# Reshaping a minibinder for a DUF188 domain

The target is a DUF188 domain-containing protein from Halonatronomonas betaini, possibly one domain of it: MKILVDGDGSPVIQITEKIAKEFSYKLIIFTNYAHQIESDYAKIKKLDIESQSVDMEIINRVEAGDIVITQDYGLAALVLGKGATVLNNSGNRYTEENIDNLLAKRHLYAKMRRANKRHPTHSKRTPEEDKNFKKCLIRLLEGRD

The starting binder has 63 residues: QKLLRQYKYFKRLYKRLEKQYRRVRRRPSSGNKKRRQKELFAMKKMLKFLKKAMKKIKKELAQ

Folding the sequences together gives this model.
Amino acid sequence: MKILVDGDGSPVIQITEKIAKEFSYKLIIFTNYAHQIESDYAKIKKLDIESQSVDMEIINRVEAGDIVITQDYGLAALVLGKGATVLNNSGNRYTEENIDNLLAKRHLYAKMRRANKRHPTHSKRTPEEDKNFKKCLIRLLEGRD
Amino acid sequence: QKLLRQYKYFKRLYKRLEKQYRRVRRRPSSGNKKRRQKELFAMKKMLKFLKKAMKKIKKELAQ
């Protein structure tokens, strides 16, 4: 049982690492950007942007009972189908029910990529979002004990 | 069984994504052509994944 993080543009890497370390859970962070993340605890999977995708690497490694942290609705929909729990960067869970509603409104990949480089998600993050994410991740890990 | 529920869930995703793929492919590109081609390629990869996953589940159900 492990925690898998979509690490590209994620504002919750440090929060997730601290919590995973406290609970002694395996943490794997997938990223296309080789030099942006340093960790003495997490396994960093540095992916070749030309031949590997974060989505496919997570999908191929995820198992039932794993926790996946991502903002990507398409990835969330697929890993939910494999029995994973999915948490976004605001600490909200995706479920098969709410993902169906989100996908019915738009394309599977409509929100997968921000329309442009002008939407760095972590630059507008509030302390309340950090607190909610911490609370929800801790609750998920405590409930597995 | 949980396998049958998983199969039906992936089948719904496949049908939805296939419809989206056809719509995006039909539209004349008025914006960034490279972004549109990347989007279509990503959709195609996901369709292939879903087809392979459904085939694997069907094989497991037959056991």

The site is largely helical. The binder's first helix lies along target A77, G81, E96, D100 and L103, while its second meets target M56, I59 and L78. All structures and binding outcomes here are computed, and none has been tested by experiment. Each design is compared with the template, the best sequence so far, and replacements are always in the binder.

## Design 1: Y9E and K38P

Binder Y9, in the first helix, hydrogen-bonds to the backbone of target A77 and rests against A77, G81 and E96. Binder K38, in the second, has no stable contact. Would Y9E with K38P be predicted to mature affinity?

No, predicted affinity erodes, and no reliable pose emerges. Glutamate may repel target E96 and proline may disrupt the helix, but their effects cannot be separated.

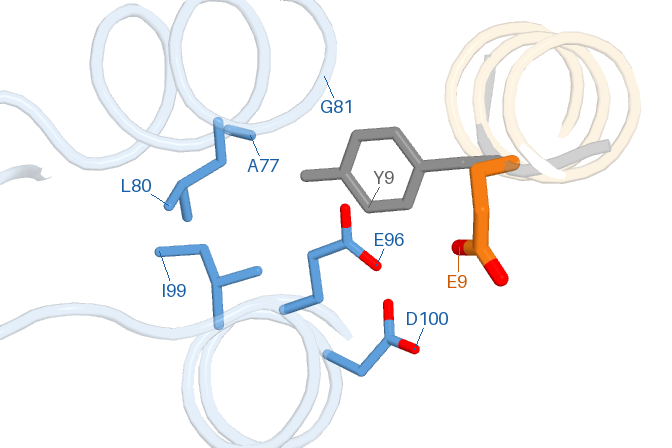
Y9E overlaid on the earlier pose near target A77, G81 and E96, with the old side chain gray, the new one orange and target residues blue. In every panel, a dashed line is a polar contact in that particular model; the text goes by what most predictions agree on, which may be fewer bonds.

## Design 2: Y9H and F49H

Binder Y9 lies against target A77, G81 and E96, and binder F49, in the second helix, covers target M56, I59 and L78. Would the Y9H and F49H variant be expected to bind less well than the template?

Yes, less well in the prediction, and its placement is uncertain. Histidine is smaller and more polar than either original residue, so packing could suffer at either position.

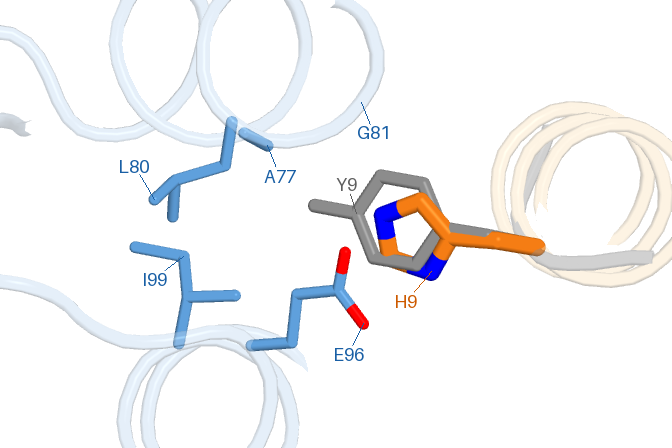
Y9H overlaid on the earlier pose near target A77, G81 and E96.

## Design 3: Q6E

Binder Q6, in the first helix, hydrogen-bonds to the backbone of target G81. Would the Q6E variant be predicted to bind weaker or stronger?

Weaker, most likely, with no dependable pose. Glutamine can donate a hydrogen bond to a backbone carbonyl and charged glutamate cannot, which may explain the loss.

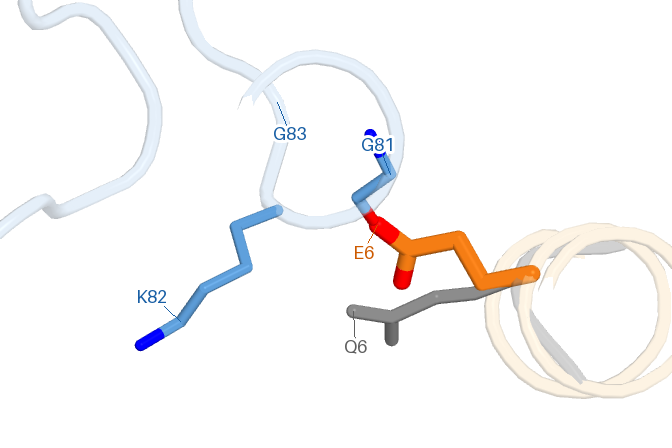
Q6E overlaid on the earlier pose beside target G81, K82 and G83.

## Design 4: L13K

Binder L13, in the first helix, leans on target A77. Would L13K count as affinity-maturing in the model?

No, computed affinity falls, and the binder finds no convincing position. Lysine probably brings a charge to a spot that suits a nonpolar side chain.

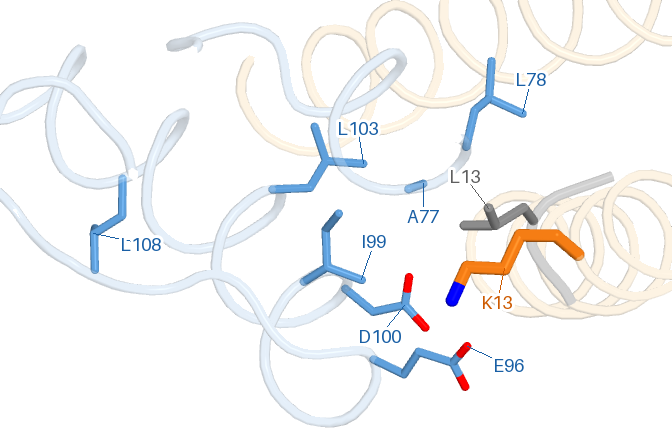
L13K among target A77, L78, D100 and L103.

## Design 5: L50Y

Binder L50, in the second helix, touches target L78. Would the L50Y variant be expected to bind less well than the template?

Yes, it is predicted to bind less well, and the pose is unresolved. Tyrosine may be too bulky or too polar here.

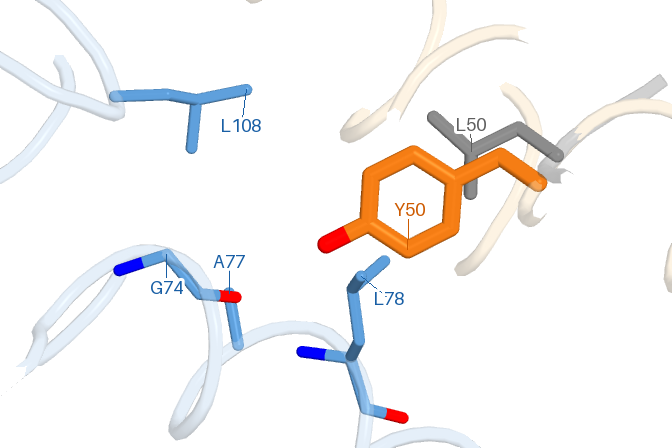
L50Y overlaid on the earlier pose near target G74, A77 and L78.

## Design 6: M46H

Binder M46, in the second helix, also touches target L78. Would modelled binding be weaker or stronger with M46H?

Much stronger, most likely. Binder H46 hydrogen-bonds to target D55 and Y109 and packs against G74, L78 and Y109. Binder F49 trades target M56 for K82. Histidine seems to preserve the packing while adding a polar anchor that methionine cannot supply. This design becomes the template.

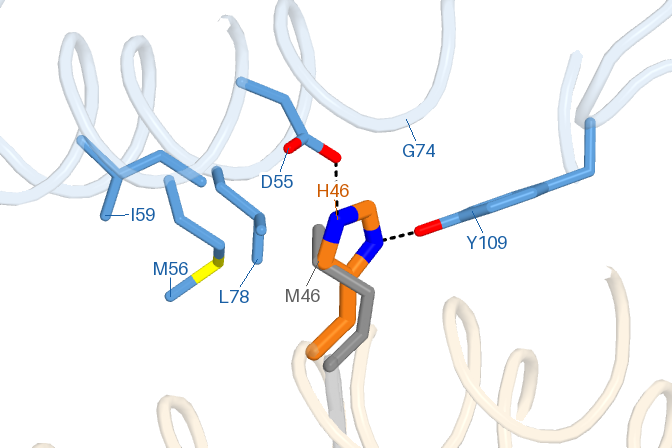
M46H among target D55, G74, L78 and Y109.

## Design 7: F49L

Binder F49 now rests on target I59, L78 and K82. Would F49L be predicted to mature affinity?

No, predicted affinity erodes sharply. Binder L49 touches target M56, I59 and L78, but not K82. Binder H46 loses its bond to target D55 and its contact with L78. Binder K45 leaves target M56 for a salt bridge with D55, and binder F10 reaches target L78. The smaller side chain may fill this patch less well and unsettle its neighbors.

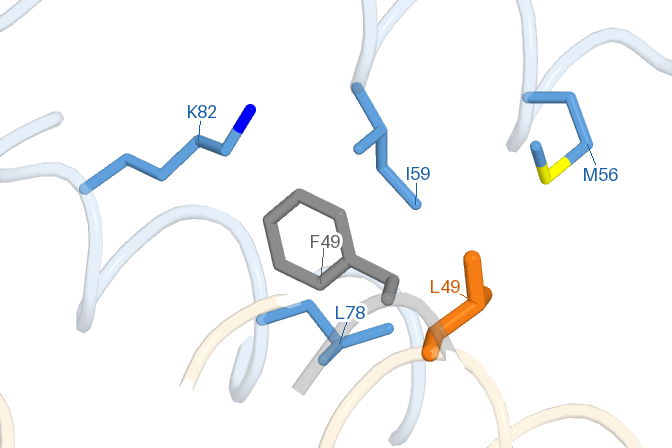
F49L beside target M56, I59, L78 and K82.

## Design 8: R27M

Binder R27 sits in a loop and has no lasting contact with the target. Would the R27M variant be expected to bind less well than the template?

No, about as well, by the prediction. Methionine makes no lasting contact either, which probably explains the tie, although binder R16 slips off target A104. The template keeps R27.

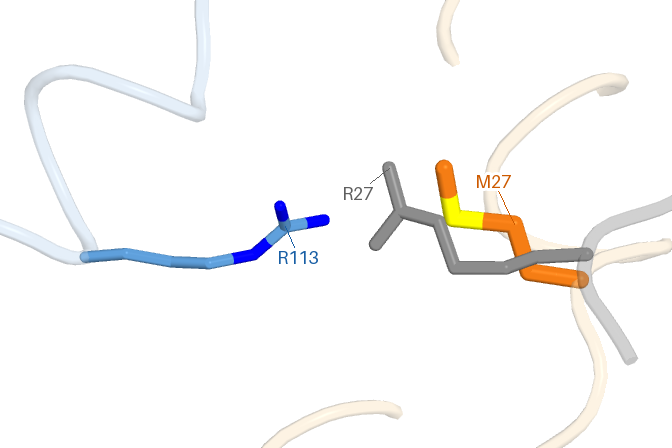
R27M shown with target R113.

## Design 9: Y9S

Binder Y9 still bonds to the backbone of target A77 and lies against A77, G81 and E96. Would the Y9S variant be predicted to bind weaker or stronger?

Far weaker, most likely, and no trustworthy pose remains. Serine keeps a hydroxyl but lacks the ring and its reach. This lone replacement suggests that tyrosine's size matters, consistent with designs 1 and 2.

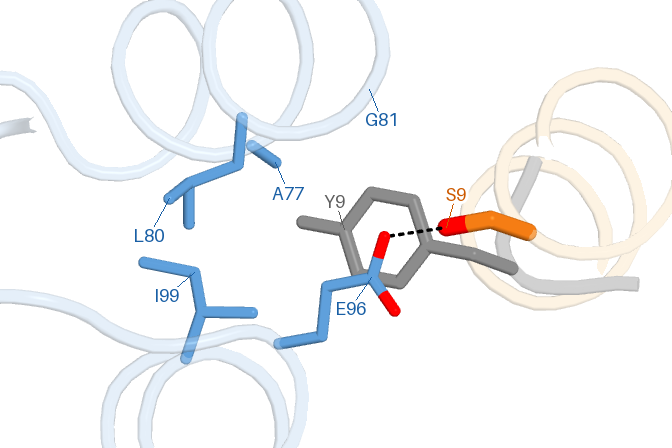
Y9S near target A77, L80, G81 and E96.

## Design 10: L13I

In the current template, binder L13 contacts target A77 and L78. Would L13I count as affinity-maturing in the model?

Yes, computed affinity improves. Binder I13 keeps target A77 and exchanges L78 for L103, while binder H46 stops packing against target Y109. Unlike lysine, isoleucine keeps the position nonpolar, and its earlier branch may fit better between these target helices. I13 joins H46 in the template.

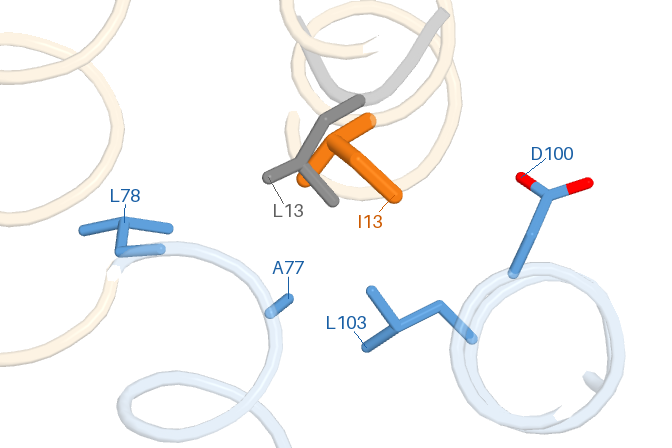
L13I among target A77, L78, D100 and L103.

## Design 11: H46F

Binder H46 hydrogen-bonds to target D55 and packs against D55, G74 and L78. Would the H46F variant be expected to bind less well than the template?

Yes, less well in the prediction. Phenylalanine keeps the packing and extends it to target M56, I59 and L108, but cannot hydrogen-bond to D55. As with the original methionine, nonpolar contact alone seems a poor substitute for that bond.

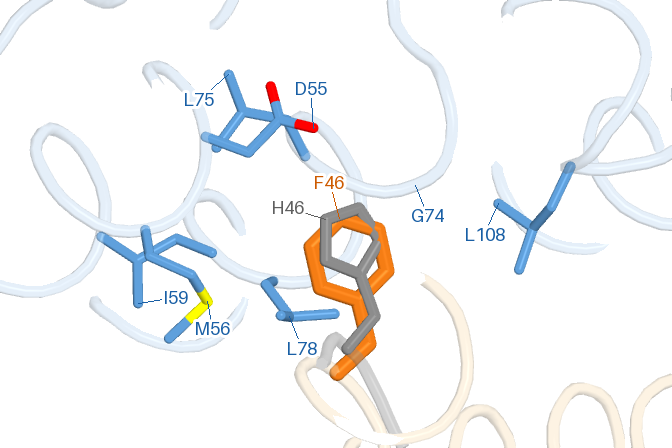
H46F among target D55, M56, I59, G74, L78 and L108.

## Design 12: Q20K and H46M

Binder Q20, in the first helix, hydrogen-bonds to the backbone of target L103, while binder H46 bonds to target D55 and contacts G74 and L78. Would modelled binding be weaker or stronger with Q20K and H46M?

Weaker, most likely. Binder K20 only grazes target Y73, L103 and R106. Binder M46 retains target G74 and L78 but loses D55, and binder K45 leaves target M56. Design 6 suggests that restoring methionine is costly, but lysine's share is unknown.

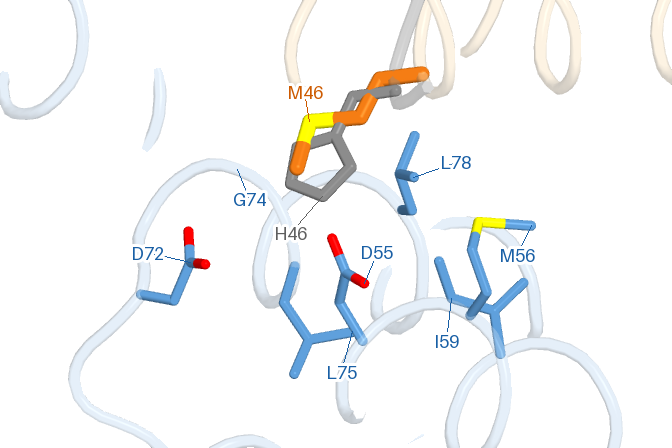
H46M among target D55, M56, G74 and L78.

## Design 13: R35E

Binder R35, in the second helix, makes only glancing contact with target R113. Would R35E be predicted to mature affinity?

No, predicted affinity stays flat. Binder E35 forms a salt bridge with target R113, but such a pair at the edge of the site may gain little over contact with water. The template keeps R35.

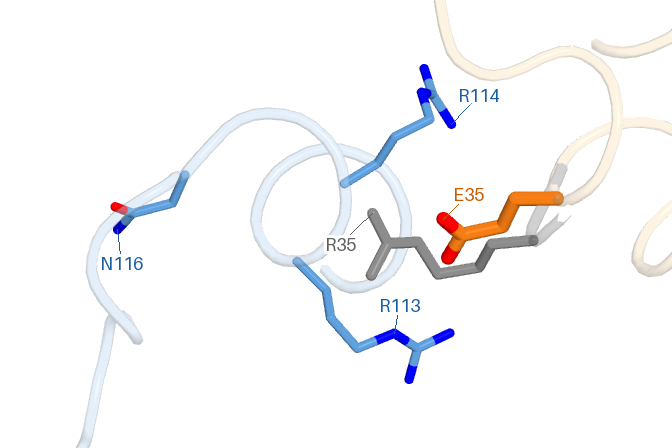
R35E near target R113, R114 and N116.

## Design 14: R16L and K45R

Binder R16, in the first helix, forms a salt bridge with target D100 and lies against D100, L103 and A104. Binder K45, in the second, touches target M56. Would the R16L and K45R variant be expected to bind less well than the template?

No, it is predicted to bind better. Binder L16 keeps only its packing against target D100. Binder R45 retains target M56 and adds a hydrogen bond to S53 and a salt bridge with D55. Binder Q20 gains a bond to the backbone of target A104. Arginine's broad charged tip may suit S53 and D55, but neither replacement is tested alone. Both enter the template.

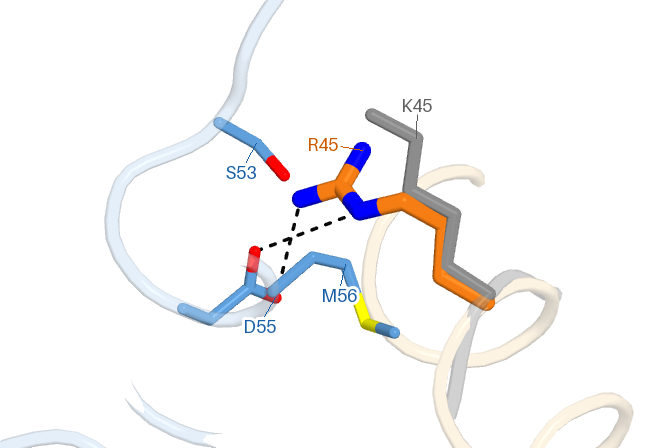
K45R beside target S53, D55 and M56.

## Design 15: F49L

In this template, binder F49 covers target I59 and L78. Would the F49L variant be predicted to bind weaker or stronger in this setting?

Weaker, most likely. Binder L49 touches target M56, I59 and L78, and binder R35 comes near the like-charged target R114. The contacts alone do not clearly explain the drop. Together with design 7, it suggests that the larger aromatic ring fits better.

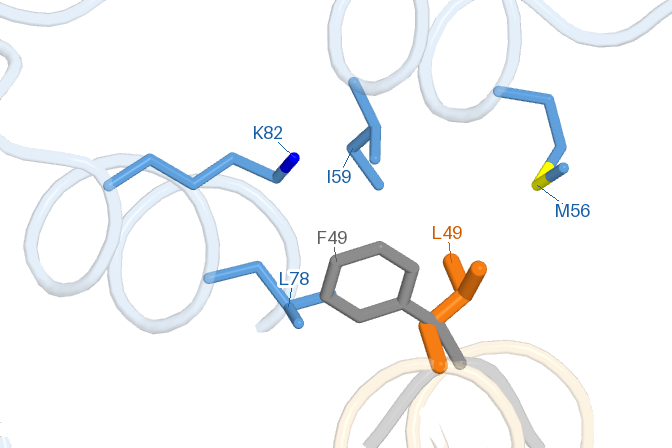
F49L beside target M56, I59, L78 and K82.

## Design 16: Q20E

Binder Q20 now rests against target L103 and A104 and hydrogen-bonds to the backbone of each. Would Q20E count as affinity-maturing in the model?

No, computed affinity is roughly unchanged. Binder E20 bonds to target H107 instead, and binder F49 picks up target M56. The new contacts may offset those lost. The template keeps Q20.

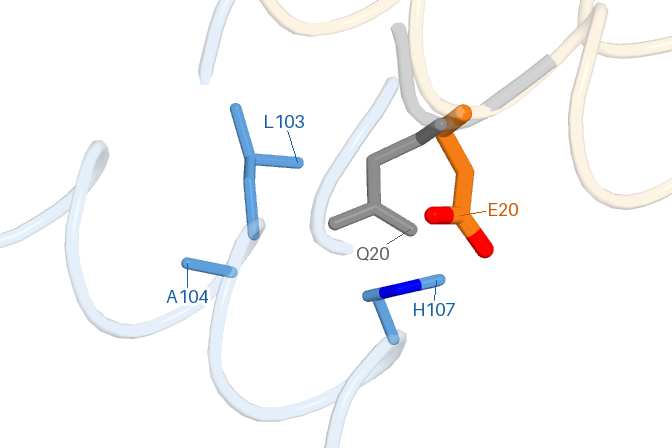
Q20E near target L103, A104 and H107.

## The final design

The best design overall is design 14, carrying L13I, R16L, K45R and M46H: QKLLRQYKYFKRIYKLLEKQYRRVRRRPSSGNKKRRQKELFAMKRHLKFLKKAMKKIKKELAQ

It is predicted to bind far better than the starting binder, and its interface is modelled with confidence.

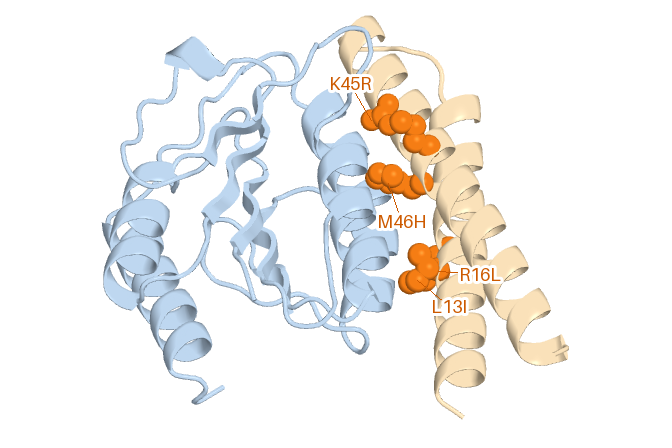
The final complex, with the target pale blue, the binder pale orange and side chains that differ from the start as orange spheres.

## What this target wants from a binder

On the binder's first helix, the predictions favor a hydrogen-bond donor at position 6 for the backbone of target G81, tyrosine at 9 to reach the backbone of target A77, and nonpolar isoleucine at 13 against target A77 and L103. Binder R5 and R12 pair with target E96 and D100, though neither is varied here.

On the second helix, they favor histidine at 46, which combines packing with a bond to target D55, phenylalanine at 49 over target I59 and L78, and leucine at 50 against target L78. Binder R45, facing target S53 and D55, is supported only in combination with L16.

The predictions argue against glutamate at binder position 6, a small residue at 9, lysine at 13, purely nonpolar residues at 46, leucine at 49 and tyrosine at 50. The lone replacements at 20, 27 and 35 make little predicted difference, even when one adds a salt bridge.